# Swapping side chains on a nanobody against holo-ACP synthase

Holo-[acyl-carrier-protein] synthase, here from Gammaproteobacteria, is the enzyme that attaches the phosphopantetheine arm to acyl carrier protein.

Target sequence: MIVGTGIDLVQISRIEQVYEKRGERFASHVLHAAEFAEYEKSLYKGRLLAKRFAVKEAATKALGTGQARRVLLRHFYIQHDEHGKPLLMADGEADRLCKELGINSMHVSIADENEYAIASVILERSP

Starting nanobody: DVQLQASGGGSVQAGGSLRLSCVASQNIVENYWMGWYRQVPGSQRERVALIDFSVTVYAGSVEGRFTISRDNAKNSIYLQMNNLKPEDSAVYYCRAFFDDFYWGQGTQVTVSS

The predicted pose of the binder on its target:
């Protein structure tokens, strides 16, 4: 049973400009601690952050958070399986809310072009 | 403003253990990305360990030997350092990420051969 869906489209240059001005401060608001090793090694940190921002905005939309719940972007993180497929994970308030809603499967797809990144998230409750 | 106070440094022989503590002036430890960094003279500060909600992350050089933890009631994080090596000698700093960055004062760790 699908509990929620979310999509987000991000202009990469907008995120790159924010990163140029704010640096690690901006990265800290977007990234979970589990993502920092990948971020530190990346040659294109602004582009990486744009893709993560799109995923986490899409995930937040899929949860349909009300004003009383503070789900932050860094409550989500991306891991990769052995083939490099992105796996969406939740922590903090996002994880608590997923458990309350019975969400046990999260699906993510990410695409990017020179100017834009797009992410799609589907949240499921499976019997 | 957040103040961070690190303590617990000292001198120990190789193979020994130390436990560092970092106390925050505000109730921020539960909900913020926090960690330990270290610096030897003439080098940049390097990441040692981070804690963020349920996840901990370690530098490869300390994994399996160091453990970061938090105590929300005492508004503190800790670094348990076991099997210390001379290359672990440094000034250790705690750091918090919130809407801005906060650094604690350093605590010296010295490991003798």
């Amino acid at each position: 049973m699908i509990v929620g869906t979310g999509i987000d489209l991000v202009q990469i240059s907008r995120i790159e400009q924010v990163y140029e001005k704010r640096g690690e401060r901006f990265a800290s608001h977007v990234l979970h601690a589990a993502e920092f090793a990948e971020y530190e090694k990346s040659l294109y940190k602004g582009r990486l952050l744009a893709k993560r921002f799109a995923v986490k905005e899409a995930a937040t939309k899929a949860l349909g958070t009300g004003q009383a719940r503070r789900v932050l972007l860094r409550h989500f993180y991306i891991q990769h399986d052995e083939h490099g497929k992105p796996l969406l994970m939740a922590d903090g308030e996002a994880d608590r809310l997923c458990k309350e809603l019975g969400i046990n499967s999260m699906h993510v797809s990410i695409a990017d072009e020179n100017e834009y990144a797009i992410a799609s998230v589907i949240l499921e409750r499976s019997p | 403003d957040v103040q961070l106070q690190a303590s617990g440094g000292g001198s120990v022989q190789a193979g020994g253990s130390l436990r560092l503590s970092c106390v925050a002036s505000q109730n921020i430890v539960e909900n913020y990305w926090m960690g330990w960094y270290r610096q030897v003279p003439g080098s940049q500060r390097e990441r040692v360990a981070l804690i963020d909600f349920s996840v901990t992350v370690y530098a490869g050089s300390v994994e399996g030997r160091f453990t970061i933890s938090r105590d929300n009631a005492k508004n503190s994080i800790y670094l348990q350092m076991n099997n210390l090596k001379p290359e672990d000698s440094a000034v250790y700093y705690c750091r918090a990420f919130f809407d801005d960055f906060y650094w604690g004062q350093g605590t010296q760790v010295t490991v003798s051969s």

The target site was largely helical. It ran from Arg25, Ser28 and His29 through a loop at Leu31 and His32 to a nonpolar patch around Ala33 and Phe36, and also took in Arg74, His75, Tyr77, Asp91 and Gly92. Numbering is sequential along each chain and follows no antibody scheme.

In each round, a script made one or two swaps in the incumbent, the best design so far. All structures and binding effects were computed rather than measured, with each verdict resting on a model's rating of the predicted interface.

## Round 1: Ser54Thr

Ser54Thr in CDR2 reduced predicted binding. The serine had hydrogen-bonded to target Asp91 through both its side chain and its backbone, while threonine kept only the side-chain bond. Its extra methyl group may have nudged the loop out of position. The starting design remained the incumbent.

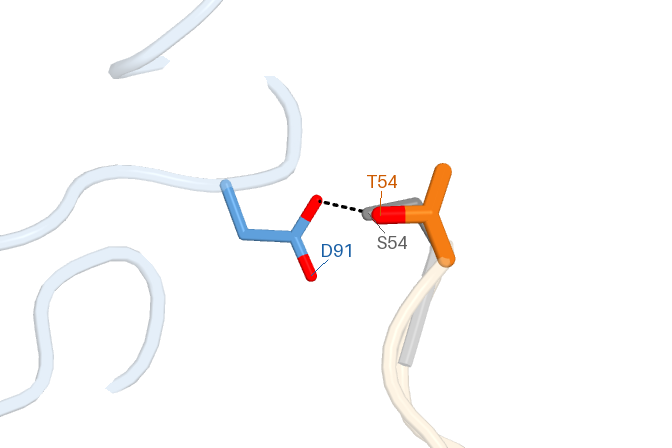
Ser54Thr beside target Asp91, with the old side chain in gray, the new one in orange and the target in blue. The close-ups each come from a single predicted structure, whose polar contacts are dashed; the text goes by what most predictions agree on, which may be fewer bonds.

## Round 2: Trp33His

Trp33His in CDR1 improved predicted binding. Tryptophan had rested against target Ala33 and Phe36. Histidine instead touched Ser28, His32 and Arg74 and hydrogen-bonded to the target backbone at Ser28 and Leu31, which suggests that a small polar ring suited these backbone groups.

Elsewhere, binder Glu30 gained a salt bridge to target Arg96, while the losses included binder Asp52's bridge to target Arg74. This design became the incumbent.

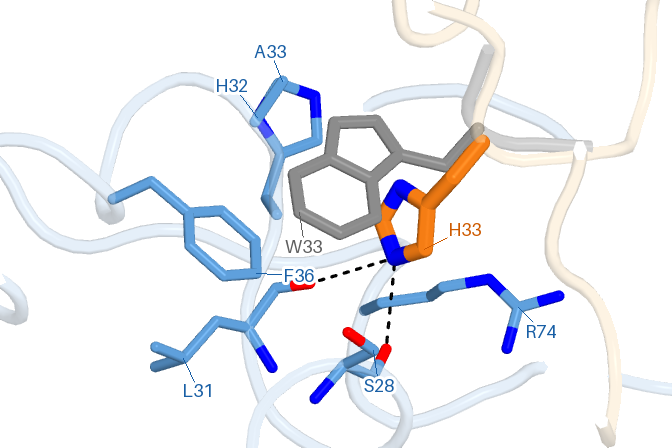
Trp33His among target Ser28, Leu31, His32, Ala33, Phe36 and Arg74.

## Round 3: Val57Ile and Phe98Val

Val57Ile in CDR2 and Phe98Val in CDR3 together made a far poorer predicted binder. Val57 had touched target Ala33, while Phe98 had lain against target Leu72 and made a backbone hydrogen bond to Arg74. The new complex could not be modelled reliably, leaving no contacts to explain the drop or tell the swaps apart.

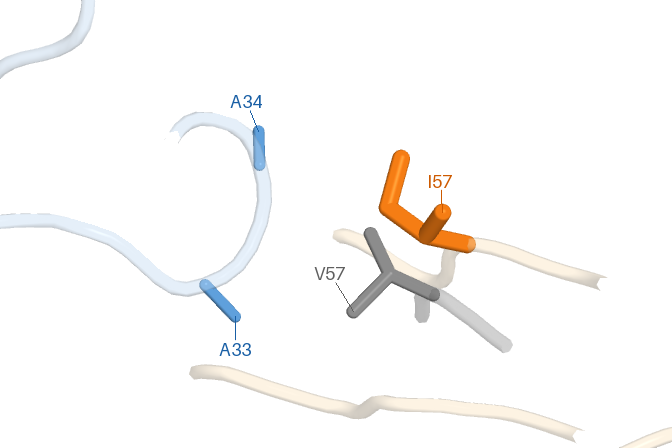
Val57Ile near target Ala33 and Ala34.

## Round 4: Asp100Gly

The predicted effect of Asp100Gly in CDR3 was strongly negative. Aspartate's salt bridge to target Arg25 gave way to a hydrogen bond from the glycine backbone to target Ser28, and binder His33 lost its hold on that serine. Removing the charge and making the loop more flexible could both have contributed.

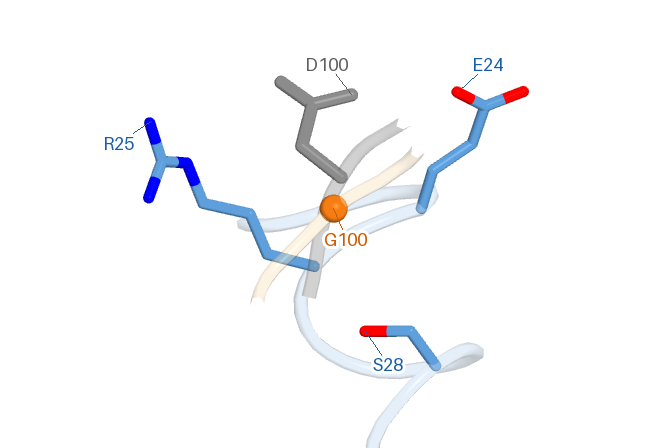
Asp100Gly near target Glu24, Arg25 and Ser28, with the old binder overlaid on the new pose.

## Round 5: His33Tyr and Phe98Ser

Combining His33Tyr with Phe98Ser was predicted to diminish binding sharply. Tyrosine touched target Ser28, Phe36 and Arg74 but lacked histidine's hydrogen bonds to the target backbone. Serine only grazed target His29, giving up phenylalanine's contacts with Leu72 and Arg74. Either swap could have been responsible.

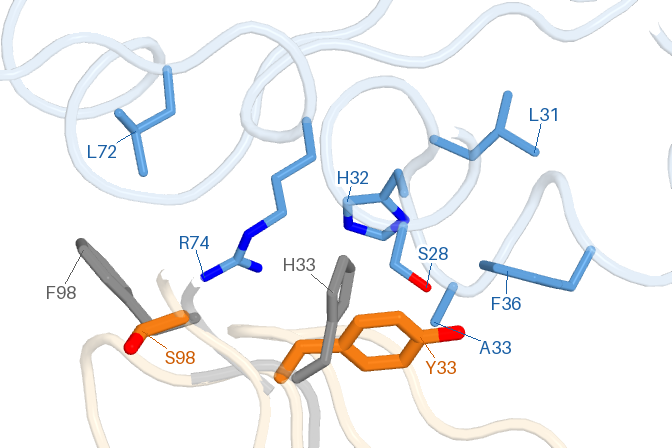
His33Tyr and Phe98Ser with target residues including Ser28, Leu31, Phe36, Leu72 and Arg74.

## Round 6: Phe97Leu

Phe97Leu in CDR3 was predicted to be highly deleterious. The phenyl ring had spanned target Arg25, Ser28 and His29, whereas leucine reached only Ser28. Both side chains are hydrophobic, so the broad, flat shape of the ring probably mattered along this helix.

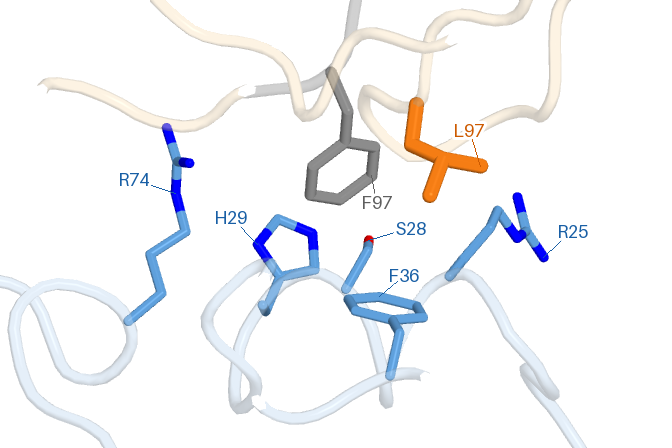
Phe97Leu near target Arg25, Ser28, His29, Phe36 and Arg74.

## Round 7: Phe53Leu and Asp100Phe

With Phe53Leu in CDR2 and Asp100Phe in CDR3, predicted binding was greatly reduced. Phe53 had covered target His75, Asp91 and Gly92, and Asp100 had paired with target Arg25. The swaps removed an aromatic contact and a complementary charge at once, and no trustworthy pose emerged to show which mattered more.

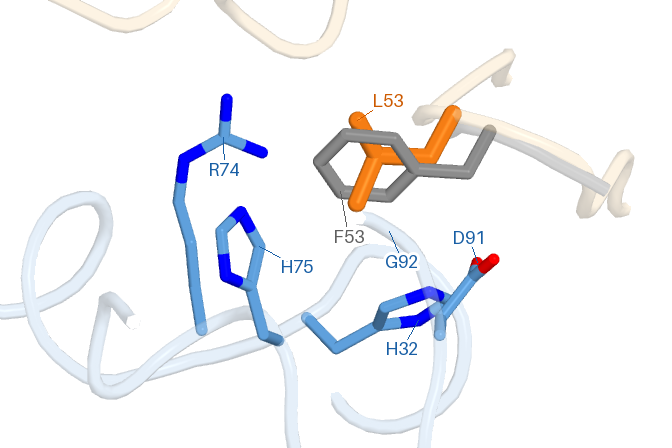
Phe53Leu near target His75, Asp91 and Gly92.

## Round 8: Phe53Tyr and Phe98Thr

Phe53Tyr with Phe98Thr had a large negative predicted effect. One swap added a hydroxyl to the ring facing target His75, Asp91 and Gly92, and the other replaced the ring beside target Leu72 with a small polar group. The nanobody's placement became uncertain, so the cause stayed unresolved.

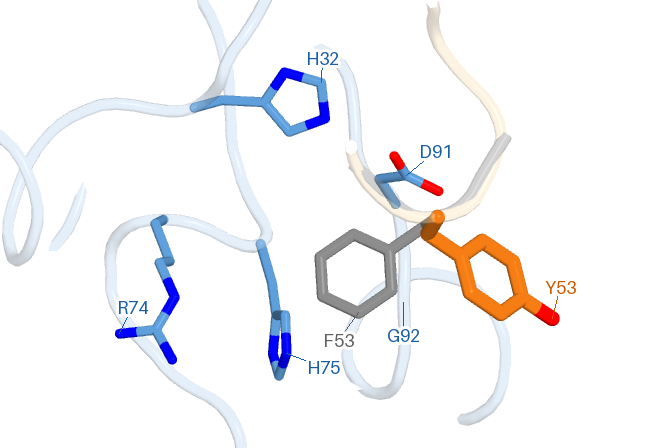
Phe53Tyr with target His32, Arg74, His75, Asp91 and Gly92.

## Round 9: Val57Ile and Phe98His

The design carrying Val57Ile and Phe98His was a much poorer predicted binder. Isoleucine touched target Ala33 just as valine had. Histidine hydrogen-bonded to target Arg74, replacing the bond from phenylalanine's backbone, and lost the contact with Leu72. Although position 98 changed more visibly, the added bulk at 57 could not be ruled out.

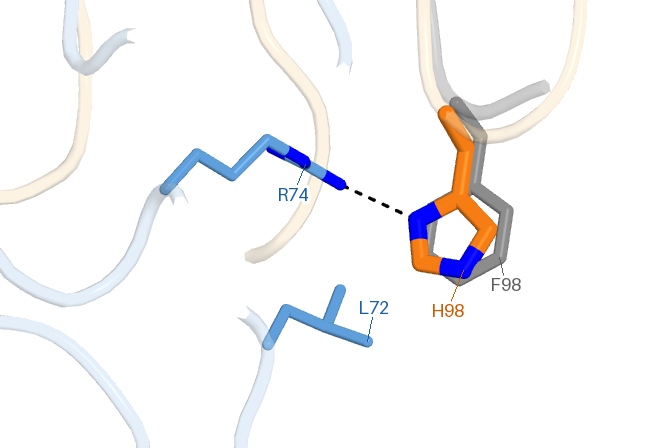
Phe98His beside target Leu72 and Arg74.

## Round 10: His33Ile and Asp52Leu

His33Ile and Asp52Leu were jointly predicted to be very deleterious. Isoleucine settled against target Ala33 and Phe36, without histidine's bonds to Ser28 and Leu31. Leucine touched target His32 and Arg74 but could not reproduce aspartate's hydrogen bond to the Ala33 backbone. Nonpolar contact seemed a poor substitute for these bonds, though neither swap was tested alone.

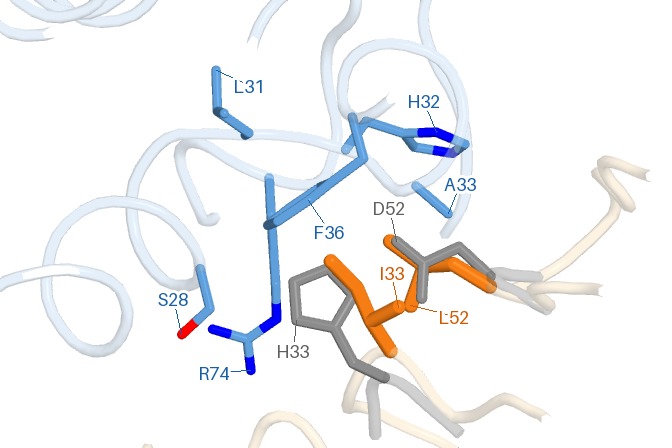
His33Ile and Asp52Leu among target Ser28, Leu31, His32, Ala33, Phe36 and Arg74.

## Round 11: Phe53Val

On its own, Phe53Val sharply reduced predicted binding. Valine still met target Asp91 and Gly92 but fell short of His75. Binder His33 also lost its hydrogen bonds to the target backbone, hinting that the larger ring at 53 had helped seat the neighboring loop.

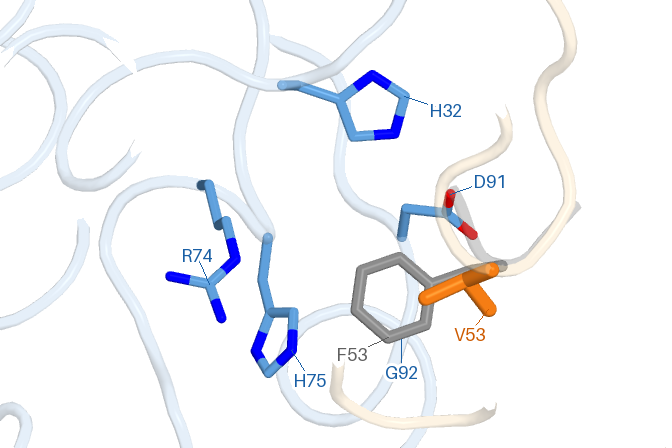
Phe53Val facing target His75, Asp91 and Gly92.

## Round 12: Val57Phe

Val57Phe was predicted to diminish binding greatly. The ring extended valine's contact with target Ala33 to Phe36 and Ala37, but binder His33 lost its bonds to the backbone of target Ser28 and Leu31. The extra bulk may have shifted the nanobody, gaining local packing at the expense of polar contacts nearby.

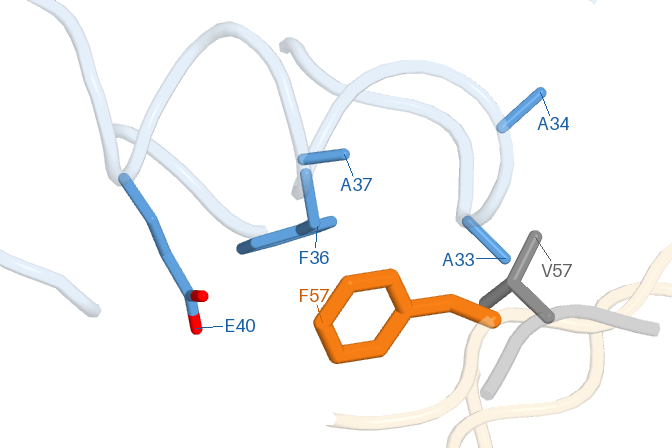
Val57Phe alongside target Ala33, Ala34, Phe36, Ala37 and Glu40.

## Round 13: Leu50Ala and Asp99Gln

For Leu50Ala in CDR2 with Asp99Gln in CDR3, the predicted effect was negative. Leucine had covered target Ala33 and Phe36, while alanine scarcely reached Ala33. Position 99 only brushed target Arg25 and His29 before and after. Lost hydrophobic packing was a plausible cause, but the change in charge may also have counted.

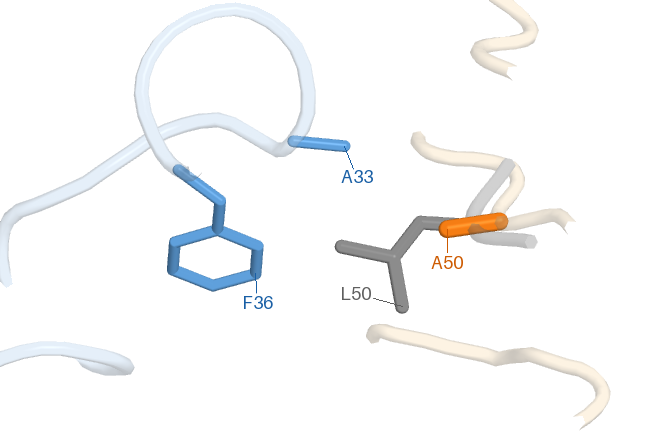
Leu50Ala opposite target Ala33 and Phe36.

## Round 14: Leu50Tyr and Asp99Tyr

Leu50Tyr and Asp99Tyr produced a far poorer predicted binder. Tyrosine may have been too large for leucine's place against target Ala33 and Phe36, or for aspartate's near Arg25 and His29. Without a dependable model of the complex, neither idea could be checked.

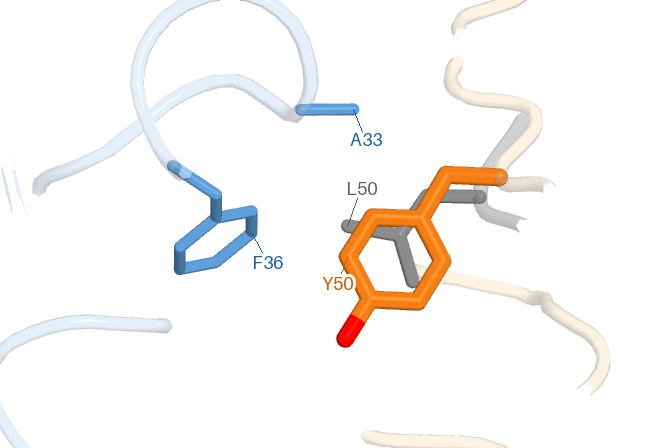
Leu50Tyr near target Ala33 and Phe36.

## Round 15: Phe97His

Predicted binding was much reduced by Phe97His, and the nanobody had no well-defined position on the target. Histidine is aromatic but smaller and more polar than phenylalanine, so a ring alone was apparently not enough for the surface formed by target Arg25, Ser28 and His29.

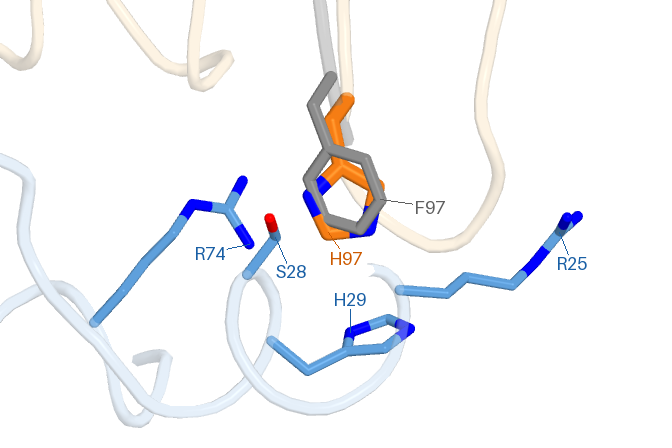
Phe97His with target Arg25, Ser28, His29 and Arg74.

## Round 16: Phe97Glu

Phe97Glu was predicted to be strongly deleterious. Target Arg25 might have offered glutamate a partner, but no reliable pose supported such a pairing. Together with the leucine and histidine results, this suggested that binder position 97 needed both breadth and hydrophobicity. The incumbent still carried Trp33His alone.

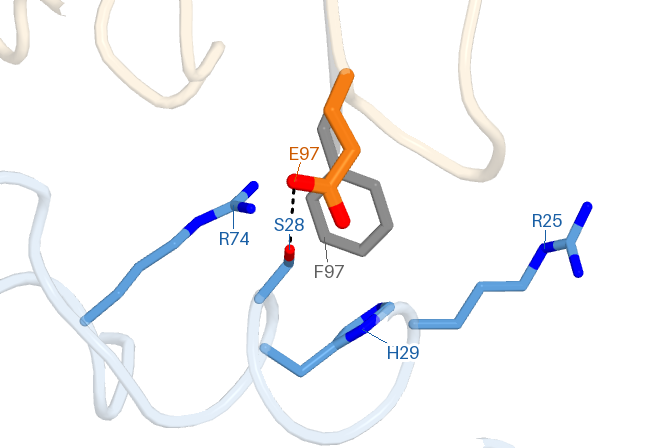
Phe97Glu near target Arg25, Ser28, His29 and Arg74.

## Round 17: Phe98Val and Phe101Asp

Phe98Val and Phe101Asp, both in CDR3, were predicted to boost binding. Valine lay against target Ser28, His29 and Arg74, where phenylalanine had reached Leu72. Phe101 had touched target Glu24, Arg25 and Ser28, but aspartate made no lasting contact. Binder Phe97 traded target His29 for Phe36, and binder Asn31 gained a backbone hydrogen bond to target Arg74.

CDR3 appeared to have resettled, and neither swap could take sole credit. Phe98Val had fared very differently alongside Val57Ile, so its partner swap evidently mattered. Both changes were carried into the new incumbent.

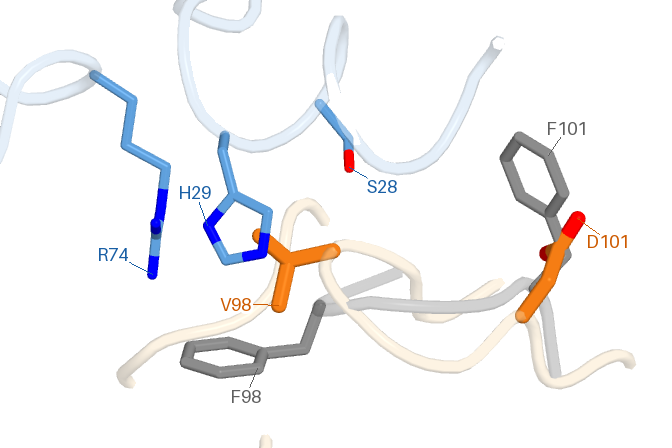
Phe98Val and Phe101Asp with target Ser28, His29 and Arg74, the old binder overlaid on the new pose.

## Round 18: Ile28Ser

Ile28Ser in the binder's CDR1 left predicted binding essentially unchanged. Neither side chain touched the target consistently, which probably explains why a marked change in size and polarity counted for so little. The swap was not kept.

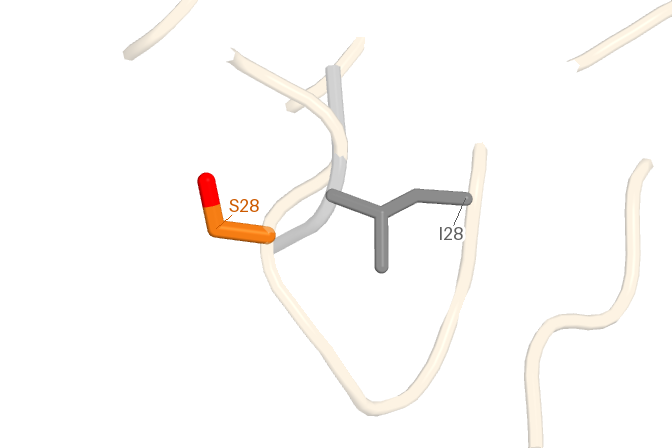
Ile28Ser on the nanobody, with no target residue close enough to draw.

## Round 19: Val29Ile

Val29Ile, also in CDR1, was predicted to be roughly neutral. It added one carbon at a position that made no persistent contact with the target in either form. The incumbent stayed as it was.

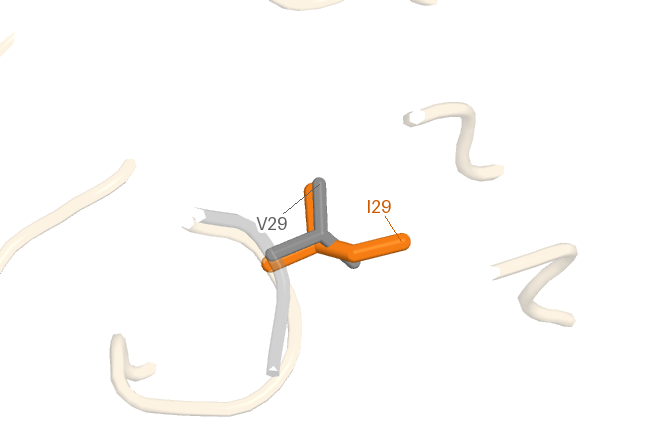
Val29Ile on the nanobody, too far from the target for any of its residues to appear.

## The design with Trp33His, Phe98Val and Phe101Asp

The best design overall came from round 17. With these three swaps it was a far better predicted binder than the starting nanobody, and its interface was modelled with confidence.

Final sequence: DVQLQASGGGSVQAGGSLRLSCVASQNIVENYHMGWYRQVPGSQRERVALIDFSVTVYAGSVEGRFTISRDNAKNSIYLQMNNLKPEDSAVYYCRAFVDDDYWGQGTQVTVSS

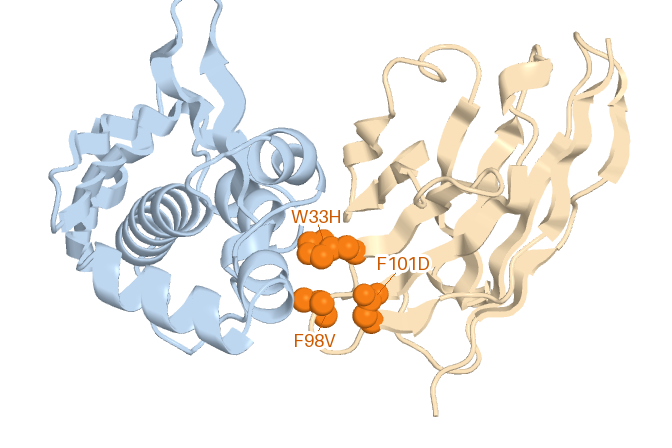
The whole final complex, with the target in pale blue, the binder in pale orange and the side chains changed by Trp33His, Phe98Val and Phe101Asp as orange spheres.

## What this target wants from a binder

The predictions favored compact polar side chains that could hydrogen-bond to the target backbone. Binder His33, the only improvement isolated as a single swap, did so at target Ser28 and Leu31, and binder Asp52 did so at target Ala33.

Around that center, they favored hydrophobic groups of the appropriate size. These were phenylalanine at binder position 53 against target His75, Asp91 and Gly92, phenylalanine at 97 against target Ser28 and Phe36, and the binder's aliphatic Leu50 and Val57 over target Ala33. Further polar anchors came from binder Ser54 on target Asp91 and binder Asp100 on target Arg25. The salt bridge from binder Arg47 to target Glu40 was also present, though never tested. In CDR3, Val98 and Asp101 were favored as a pair.

The predictions argued against replacing the binder's rings at 53 and 97, putting threonine at 54, enlarging 57 or removing the acid at 100. The swaps at binder positions 28 and 29 offered no gain. Extra packing was no guarantee of better predicted binding, particularly when it came with the loss of His33's hydrogen bonds to the target backbone.